# Shaping a nanobody against a SnoaL-like protein

The starting design was a nanobody that reached its long CDR3 loop between the helices and strands of its target, a SnoaL-like domain-containing protein from Paenibacillaceae. All structures and binding effects described here were computed, and none was measured at the bench.

Target sequence: MMSREMKDMIDSYVQAYNTFDIEGMMSFLHDDITFRNIAGGEITTQTQGIQQFRELAQQSAAMFAVRCQTITGYNMSDNCIEVGITYTGTFAVDLPNGYKSGERLELTGTSKFKIADDKIILIEDYS

Starting nanobody: QVQLVESGGGLAKPGGSLRLSCVATGTSIRFYDLGWYRQAPGKDRELVAEITSLRKIKYADSVKGRFTISRDDAKNAVYLQMSDLKSEDTAVYYCNIRLRLLGTKGRIEVDYWGQGTRVTVSS

Modelled complex:
Amino acid sequence: MMSREMKDMIDSYVQAYNTFDIEGMMSFLHDDITFRNIAGGEITTQTQGIQQFRELAQQSAAMFAVRCQTITGYNMSDNCIEVGITYTGTFAVDLPNGYKSGERLELTGTSKFKIADDKIILIEDYS
Amino acid sequence: QVQLVESGGGLAKPGGSLRLSCVATGTSIRFYDLGWYRQAPGKDRELVAEITSLRKIKYADSVKGRFTISRDDAKNAVYLQMSDLKSEDTAVYYCNIRLRLLGTKGRIEVDYWGQGTRVTVSS
């Protein structure tokens, strides 16, 4: 029962991400949310609290015309959900390091979510 | 709309000091890694100093103990304090920020560069 509710919450969060619904994303988050991006075993970005996370989400969304996280699988336990993700996106702007407006990317990785008080309190993105 | 404006370059004598500043507009630097790079005539651009959003610092071996990088996220600025300057430090110095994108998976690094500020060290 709790596993289904947790899966539905993660699915809804990802849908909000994919539709650029920043406040929709925030609605699933605990005020004390911790976010970490981990690449090659190292934390490369971290936010603490919903205001910092909102700021990062807004800045990132501005770079894309289209973005889509597709969940490829779930590994669920008590209050923790790990998902496989295939990412596709199209940039909205020219970027200095060679990406162009309209250029498409495809990437894969995983995300870990922890739930507390019926809210997402931890997001870790692994690649 | 992201712009980086460097300042503080100029002429210095060997053993002297300069402080470089870089102010970003159009983005908050809080979540980004910040760096200073330099390019001398006829050479490739090289890292001088980097300070991550987690406050981890890296220096090129050639500047350790002489240069100090710092960041002021509230002022949207990154600094390079250069001391004990040598003729080998003569170069154009570039400010860099590396943008991270939420949720993309993979190592997408988007670098923004300033226009550069010239440092000349000569007697």
């Amino acid at each position: 029962m709790m596993s289904r509710e947790m899966k539905d919450m993660i699915d809804s969060y990802v849908q909000a991400y994919n539709t650029f619904d920043i406040e929709g994303m925030m609605s699933f988050l605990h005020d004390d949310i911790t976010f970490r991006n981990i690449a090659g075993g190292e934390i490369t970005t971290q936010t603490q609290g919903i205001q910092q996370f909102r700021e990062l989400a807004q800045q990132s969304a501005a770079m894309f015309a289209v973005r889509c996280q597709t969940i490829t699988g779930y590994n669920m336990s008590d209050n923790c959900i790990e998902v496989g993700i295939t990412y596709t996106g199209t940039f909205a702007v020219d970027l200095p390091n060679g990406y162009k407006s309209g250029e498409r990317l495809e990437l894969t990785g995983t995300s870990k979510f922890k739930i507390a008080d019926d809210k997402i309190i931890l997001i870790e993105d692994y690649s | 709309q992201v712009q980086l404006v460097e300042s503080g370059g100029g002429l210095a004598k060997p053993g002297g000091s300069l402080r470089l500043s870089c102010v970003a507009t159009g983005t908050s630097i809080r979540f980004y890694d910040l760096g200073w790079y330099r390019q001398a005539p006829g050479k490739d651009r090289e890292l001088v100093a980097e300070i991550t959003s987690l406050r981890k610092i890296k220096y090129a071996d050639s500047v350790k103990g002489r240069f100090t990088i710092s960041r002021d996220d509230a002022k949207n600025a990154v600094y390079l304090q250069m001391s004990d300057l040598k003729s080998e430090d003569t170069a154009v110095y570039y400010c860099n920020i590396r943008l991270r994108l939420l949720g993309t998976k993979g190592r997408i690094e988007v670098d923004y560069w300033g226009q550069g500020t010239r440092v000349t060290v000569s007697s």

Numbering runs sequentially along each chain, without an antibody scheme. In CDR3, Leu102 sat among target Phe35, Phe53, Leu56 and Ala57, while Lys105 formed a salt bridge with target Asp125. CDR1 lay along the target helix carrying Gln52, Glu55 and Gln59. Each candidate was made from, and compared with, the best design so far, called the template.

## K105N, R107G, I108V and E109K

With K105N, R107G, I108V and E109K in CDR3, predicted affinity was higher, and this candidate became the template. Asn105 gave up lysine's salt bridge and hydrogen bonds. Val108 met target Phe91 instead of Tyr99, Leu105 and Leu107, and Lys109 kept a backbone hydrogen bond to target Asn97. These contacts did not explain the gain.

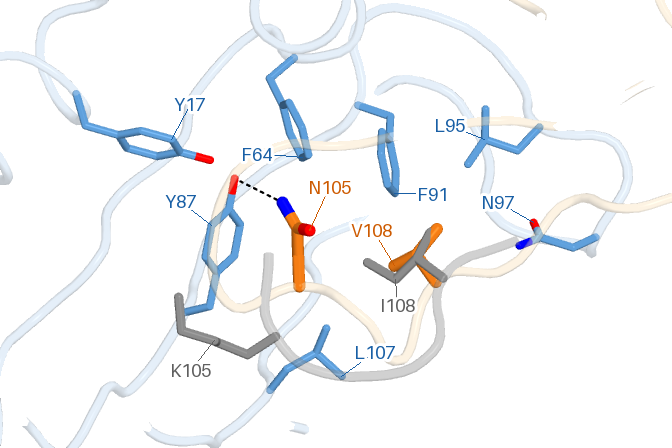
K105N and I108V near target Tyr87 and Phe91, with old side chains gray, new ones orange and target residues blue. Here and below, any dashes link polar atoms that lie close in one sampled model; the text follows the consensus of the predictions, so the two can differ.

## L102G and T104I

Computed binding went down sharply with L102G and T104I. Glycine lost leucine's hydrophobic contacts and its backbone hydrogen bonds to target Tyr17 and Ser60. The pose shifted, and Ile104 reached target Tyr13 and Phe113, apparently a poor exchange for the leucine's packing.

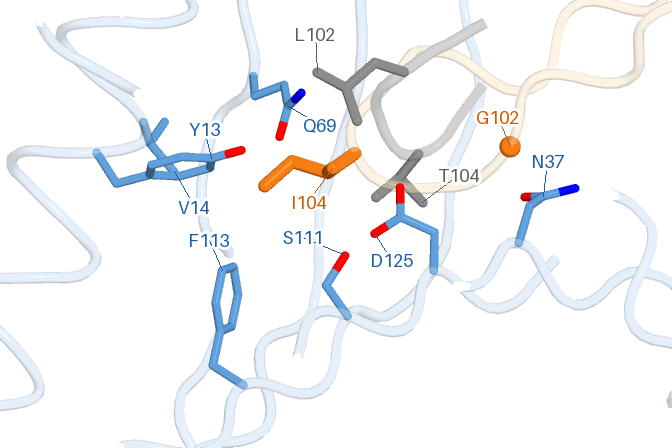
L102G and T104I with target Tyr13, Asn37 and Phe113.

## G103N and T104G

G103N and T104G made predicted binding much weaker. Where the old residues had only grazed the target, Asn103 pressed against target Tyr17 and the Gly104 backbone bonded to target Asp125. The cost may have lain in loop shape, since glycine permits backbone angles that other residues disfavor.

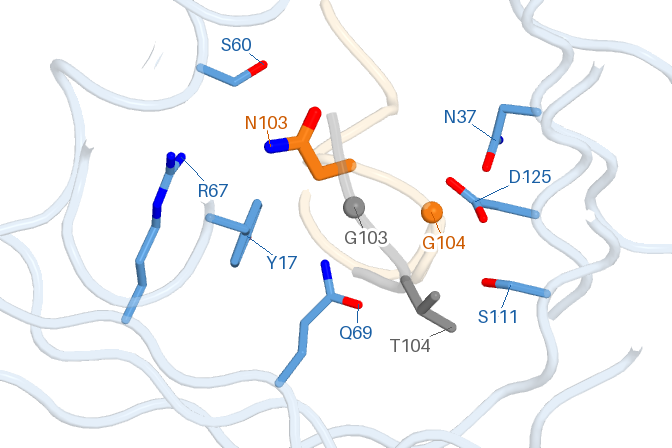
G103N and T104G beside target Tyr17, Gln69 and Asp125.

## N105D and G106R

Predicted affinity was far lower with N105D and G106R. Both positions had made little contact; now Asp105 touched target Asn37 and Arg106 formed a salt bridge with target Asp125. Binder Val108, however, left target Phe91, suggesting that the new polar contacts came at the expense of hydrophobic packing.

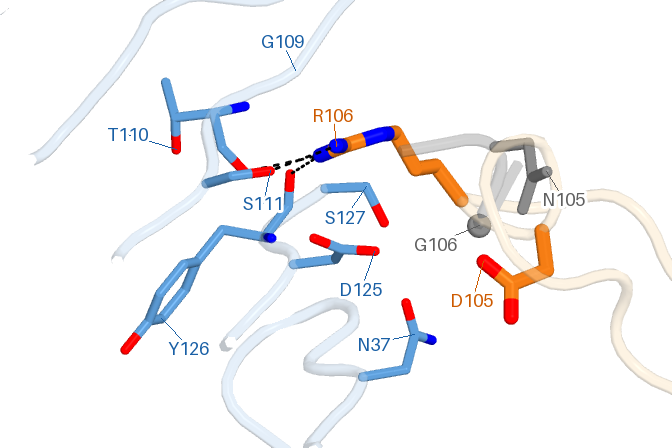
N105D and G106R near target Asn37, Asp125 and Ser127.

## R100Y and N105G

Computed binding went up with R100Y and N105G, and both were carried forward. Tyr100 rested on target Thr44, whereas arginine had only brushed the surface. Gly105 gained backbone hydrogen bonding to target Ser127, and binder Tyr112 reached target Met63. Either mutation could have supplied the benefit.

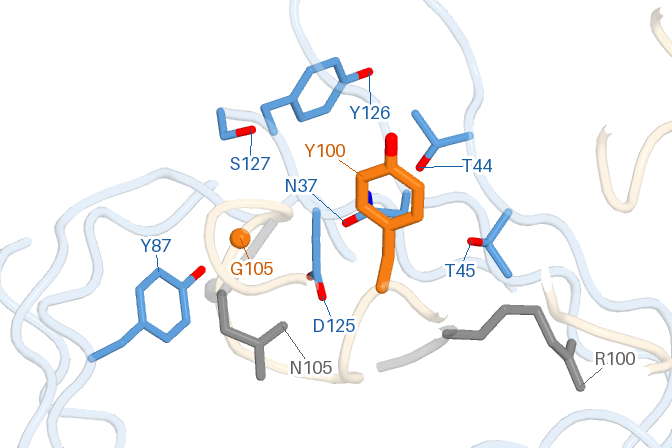
R100Y and N105G with target Thr44 and Ser127.

## F31N and G105K

F31N and G105K gave stronger predicted binding and a new template. In CDR1, Asn31 traded much of phenylalanine's packing for hydrogen bonds to target Gln52 and Gln59, natural partners for an amide. The restored Lys105 lay along target Ile85, bonded to Gln69 and Ser111, and paired with Asp125. Together these gains seemingly outweighed losses that included binder Arg30's salt bridge to target Glu55.

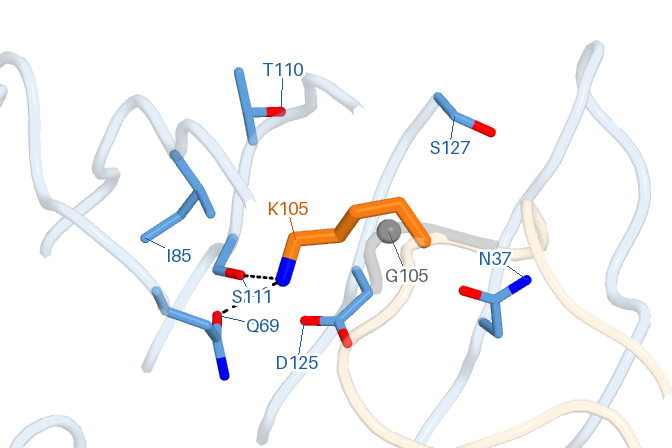
G105K among target Gln69, Ile85, Ser111 and Asp125.

## Y32L and K105P

After Y32L and K105P, predicted affinity was much lower. Leu32, like tyrosine, scarcely reached target Gln59. Pro105 lay against target Tyr87 and Leu107 but had no amine to sustain lysine's polar network, a likely source of the loss.

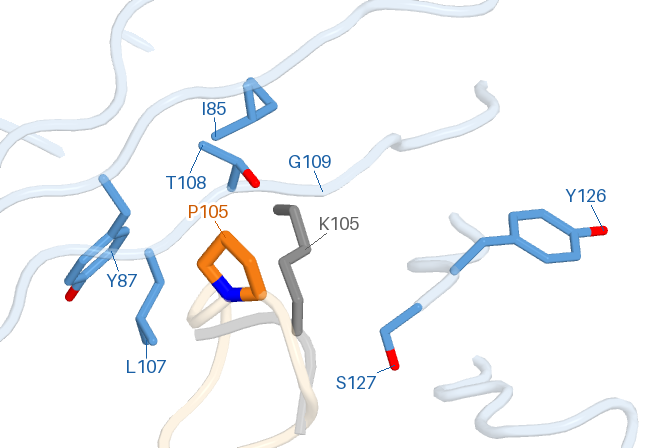
K105P beside target Ile85, Tyr87 and Leu107.

## Y100E, G103D, V108I and Y112E

The combination of Y100E, G103D, V108I and Y112E sent computed binding far down. No reliable pose emerged, so contacts could not be compared. Removing the tyrosines from target Thr44 and Pro96, or placing an acid near target Asp125, might have contributed.

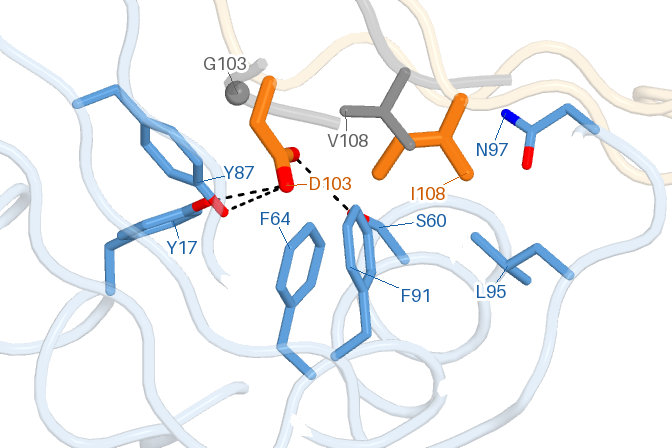
G103D and V108I with target Tyr17, Tyr87 and Phe91.

## N31F, Y100R, L102G and K105Y

Predicted binding was far weaker with N31F, Y100R, L102G and K105Y. Positions 31 and 100 reverted to their starting residues, and the pose shifted. Gly102 lost the hydrophobic cluster, while Tyr105 lay on target Ser60 and Tyr87 with no salt bridge. Removing both anchors together was probably costly.

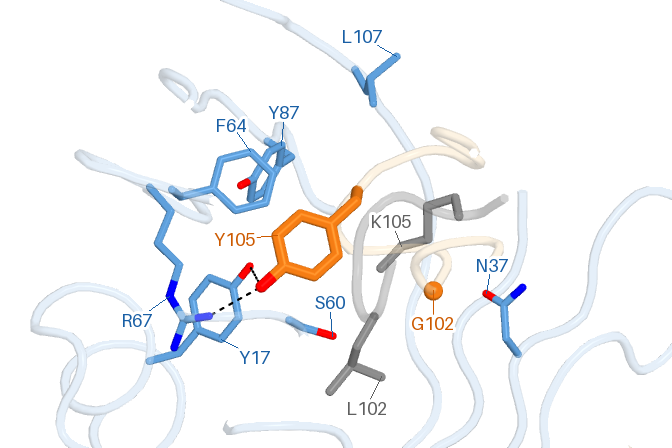
L102G and K105Y near target Asn37, Ser60 and Tyr87, with the old binder laid onto the new pose.

## T27I and L101F

T27I and L101F left predicted affinity lower. Phe101 kept leucine's contacts with target Ser60, Met63 and Phe64 and added Leu95. Ile27 still touched target Gln59 but lacked threonine's hydrogen-bonding hydroxyl, and binder Ser28 and Asn31 also lost their bonds to that glutamine. The extra packing apparently did not repay these losses.

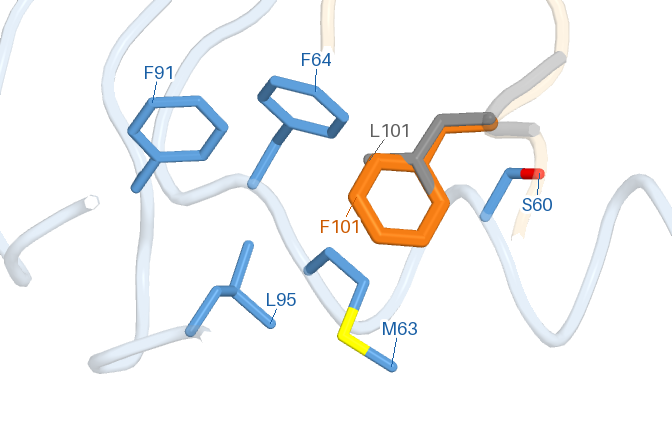
L101F near target Met63, Phe64 and Leu95.

## S28H, R30Q, L101V and G103F

With S28H, R30Q, L101V and G103F, computed binding went down steeply. Gln30 took over the hydrogen bond to target Glu55 from position 28, and Val101 kept leucine's partners. Phe103 pushed in among target Tyr17, Gln69 and Asp125, perhaps crowding binder Lys105, which lost its bond to that glutamine.

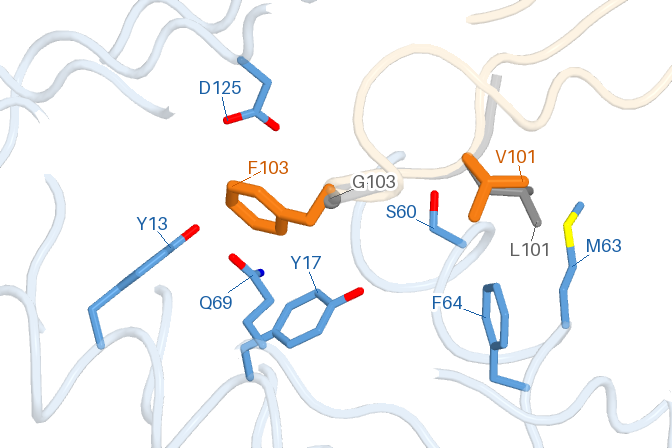
L101V and G103F among target Tyr17, Phe64, Gln69 and Asp125.

## L101Y and G103A

The candidate carrying L101Y and G103A had much weaker predicted binding. Tyr101 gained a hydrogen bond to target Tyr17 but left Met63, and Ala103, like glycine, made only glancing contact. The larger, more polar ring or a less flexible backbone could have been responsible.

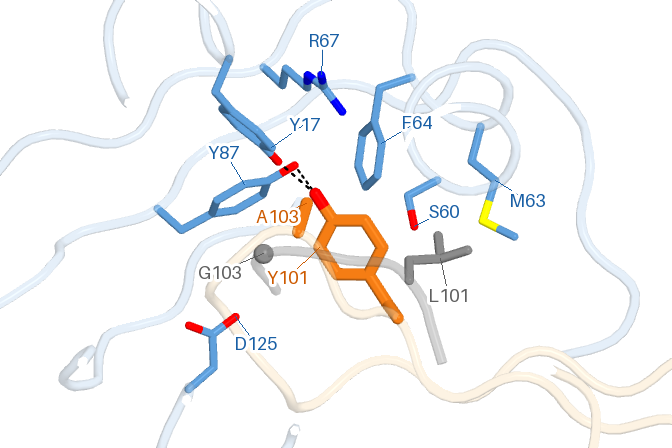
L101Y and G103A with target Tyr17, Met63 and Phe64.

## N31S, Y32F, L99E and G103R

N31S, Y32F, L99E and G103R produced far lower predicted affinity. Ser31 lost asparagine's hydrogen bonds, Phe32 stayed peripheral, and Glu99 lost leucine's packing against target Leu56 and Gln59. Arg103 engaged target Ile85, Ser111 and Asp125, seemingly competing with binder Lys105, which lost contact with target Ile85 and its bond to Gln69.

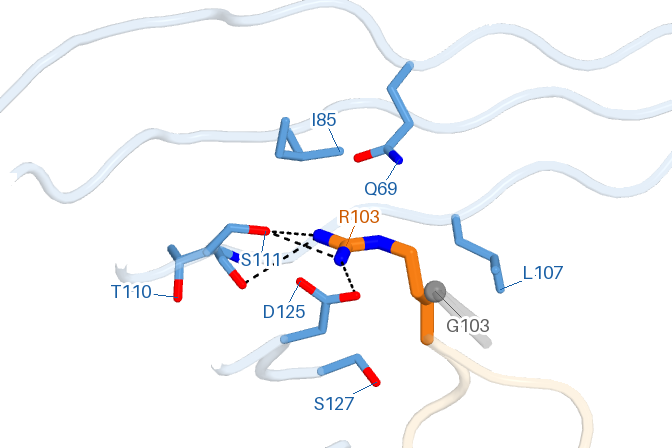
G103R near target Ile85, Ser111 and Asp125, with the old binder laid onto the new pose.

## L99E and Y112V

Computed binding went down greatly with L99E and Y112V. Glu99 again withdrew from target Leu56 and Gln59, and Val112 lost tyrosine's contact with target Pro96. A carboxylate probably suited the first patch poorly, and valine may have been too short for the second.

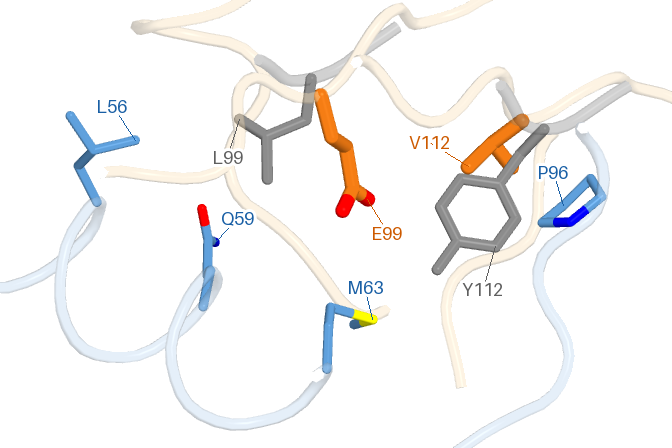
L99E and Y112V with target Leu56, Gln59 and Pro96.

## Y100P and L102V

Predicted binding was weaker with Y100P and L102V. Pro100 touched target Thr45 instead of Thr44. Val102 preserved the backbone bonds to target Tyr17 and Ser60 but no longer reached Phe35. This partial fit may explain why the loss was milder than in candidates carrying Gly102.

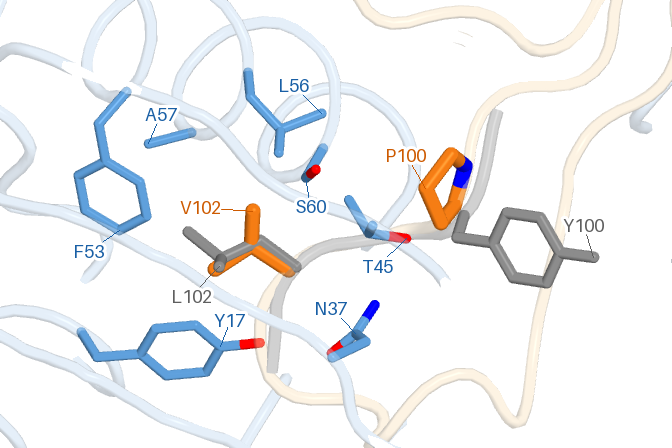
Y100P and L102V near target Thr45, Phe53 and Leu56.

## R30K and N31D

For R30K and N31D, predicted affinity was much lower. Lys30 exchanged arginine's contact with target Gln52 for a salt bridge to Glu55. Asp31 kept a hydrogen bond to target Gln59 but brought its negative charge close to that same glutamate, and repulsion plausibly outweighed the new bridge.

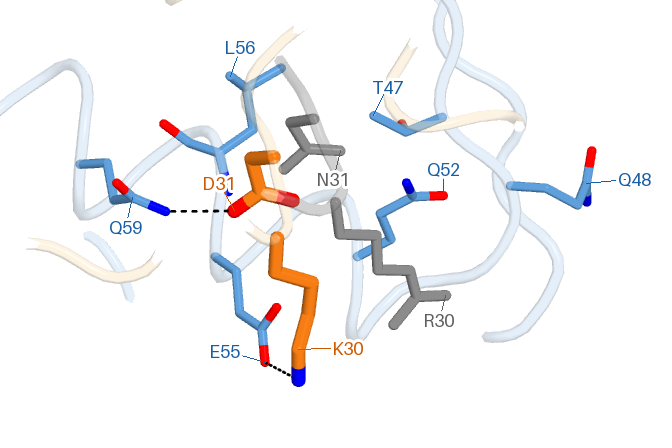
R30K and N31D beside target Gln52, Glu55 and Gln59.

## L102D and G107N

L102D and G107N made predicted binding far weaker. Asn107 settled against target Leu107, which glycine had only skimmed. Asp102 kept the backbone bonds and added a side-chain bond to target Ser60, but lost Phe53 and Ala57. Stripping water from a carboxylate in such nonpolar surroundings was the likely penalty.

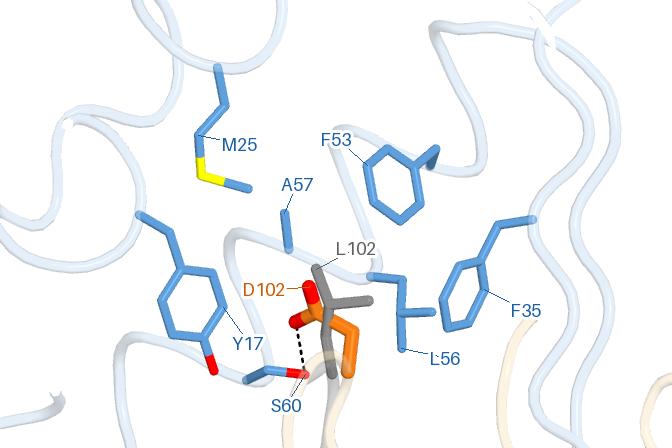
L102D among target Phe35, Phe53, Leu56 and Ser60.

## The resulting design

The best design overall was the template formed by F31N and G105K, with much higher predicted affinity than the start and a confidently modelled interface. Its net mutations were F31N, R100Y, R107G, I108V and E109K.

Final nanobody: QVQLVESGGGLAKPGGSLRLSCVATGTSIRNYDLGWYRQAPGKDRELVAEITSLRKIKYADSVKGRFTISRDDAKNAVYLQMSDLKSEDTAVYYCNIRLYLLGTKGGVKVDYWGQGTRVTVSS

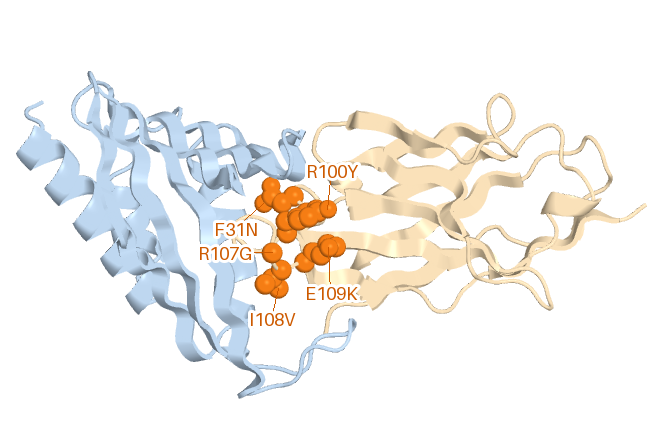
The final complex, with the target pale blue, the binder pale orange and side chains that differ from the start as orange spheres.

## What this target wants

The predictions favored a hydrophobic CDR3 core: leucine at 102 against target Phe35, Phe53, Leu56 and Ala57, with leucines at 99 and 101 along the adjoining helix. Around it, binder Tyr100, Val108 and Tyr112 covered target Thr44, Phe91 and Pro96, respectively.

At polar sites they favored lysine at 105 facing target Asp125, although candidates with asparagine or glycine there also advanced. In CDR1, neutral Thr27, Ser28 and Asn31 supplied hydrogen bonds to target Gln52, Glu55 and Gln59.

They disfavored shrinking or charging binder position 102, placing acids at 31 or 99, and replacing Gly103. Because mutations always came in groups, each of these preferences remains an inference.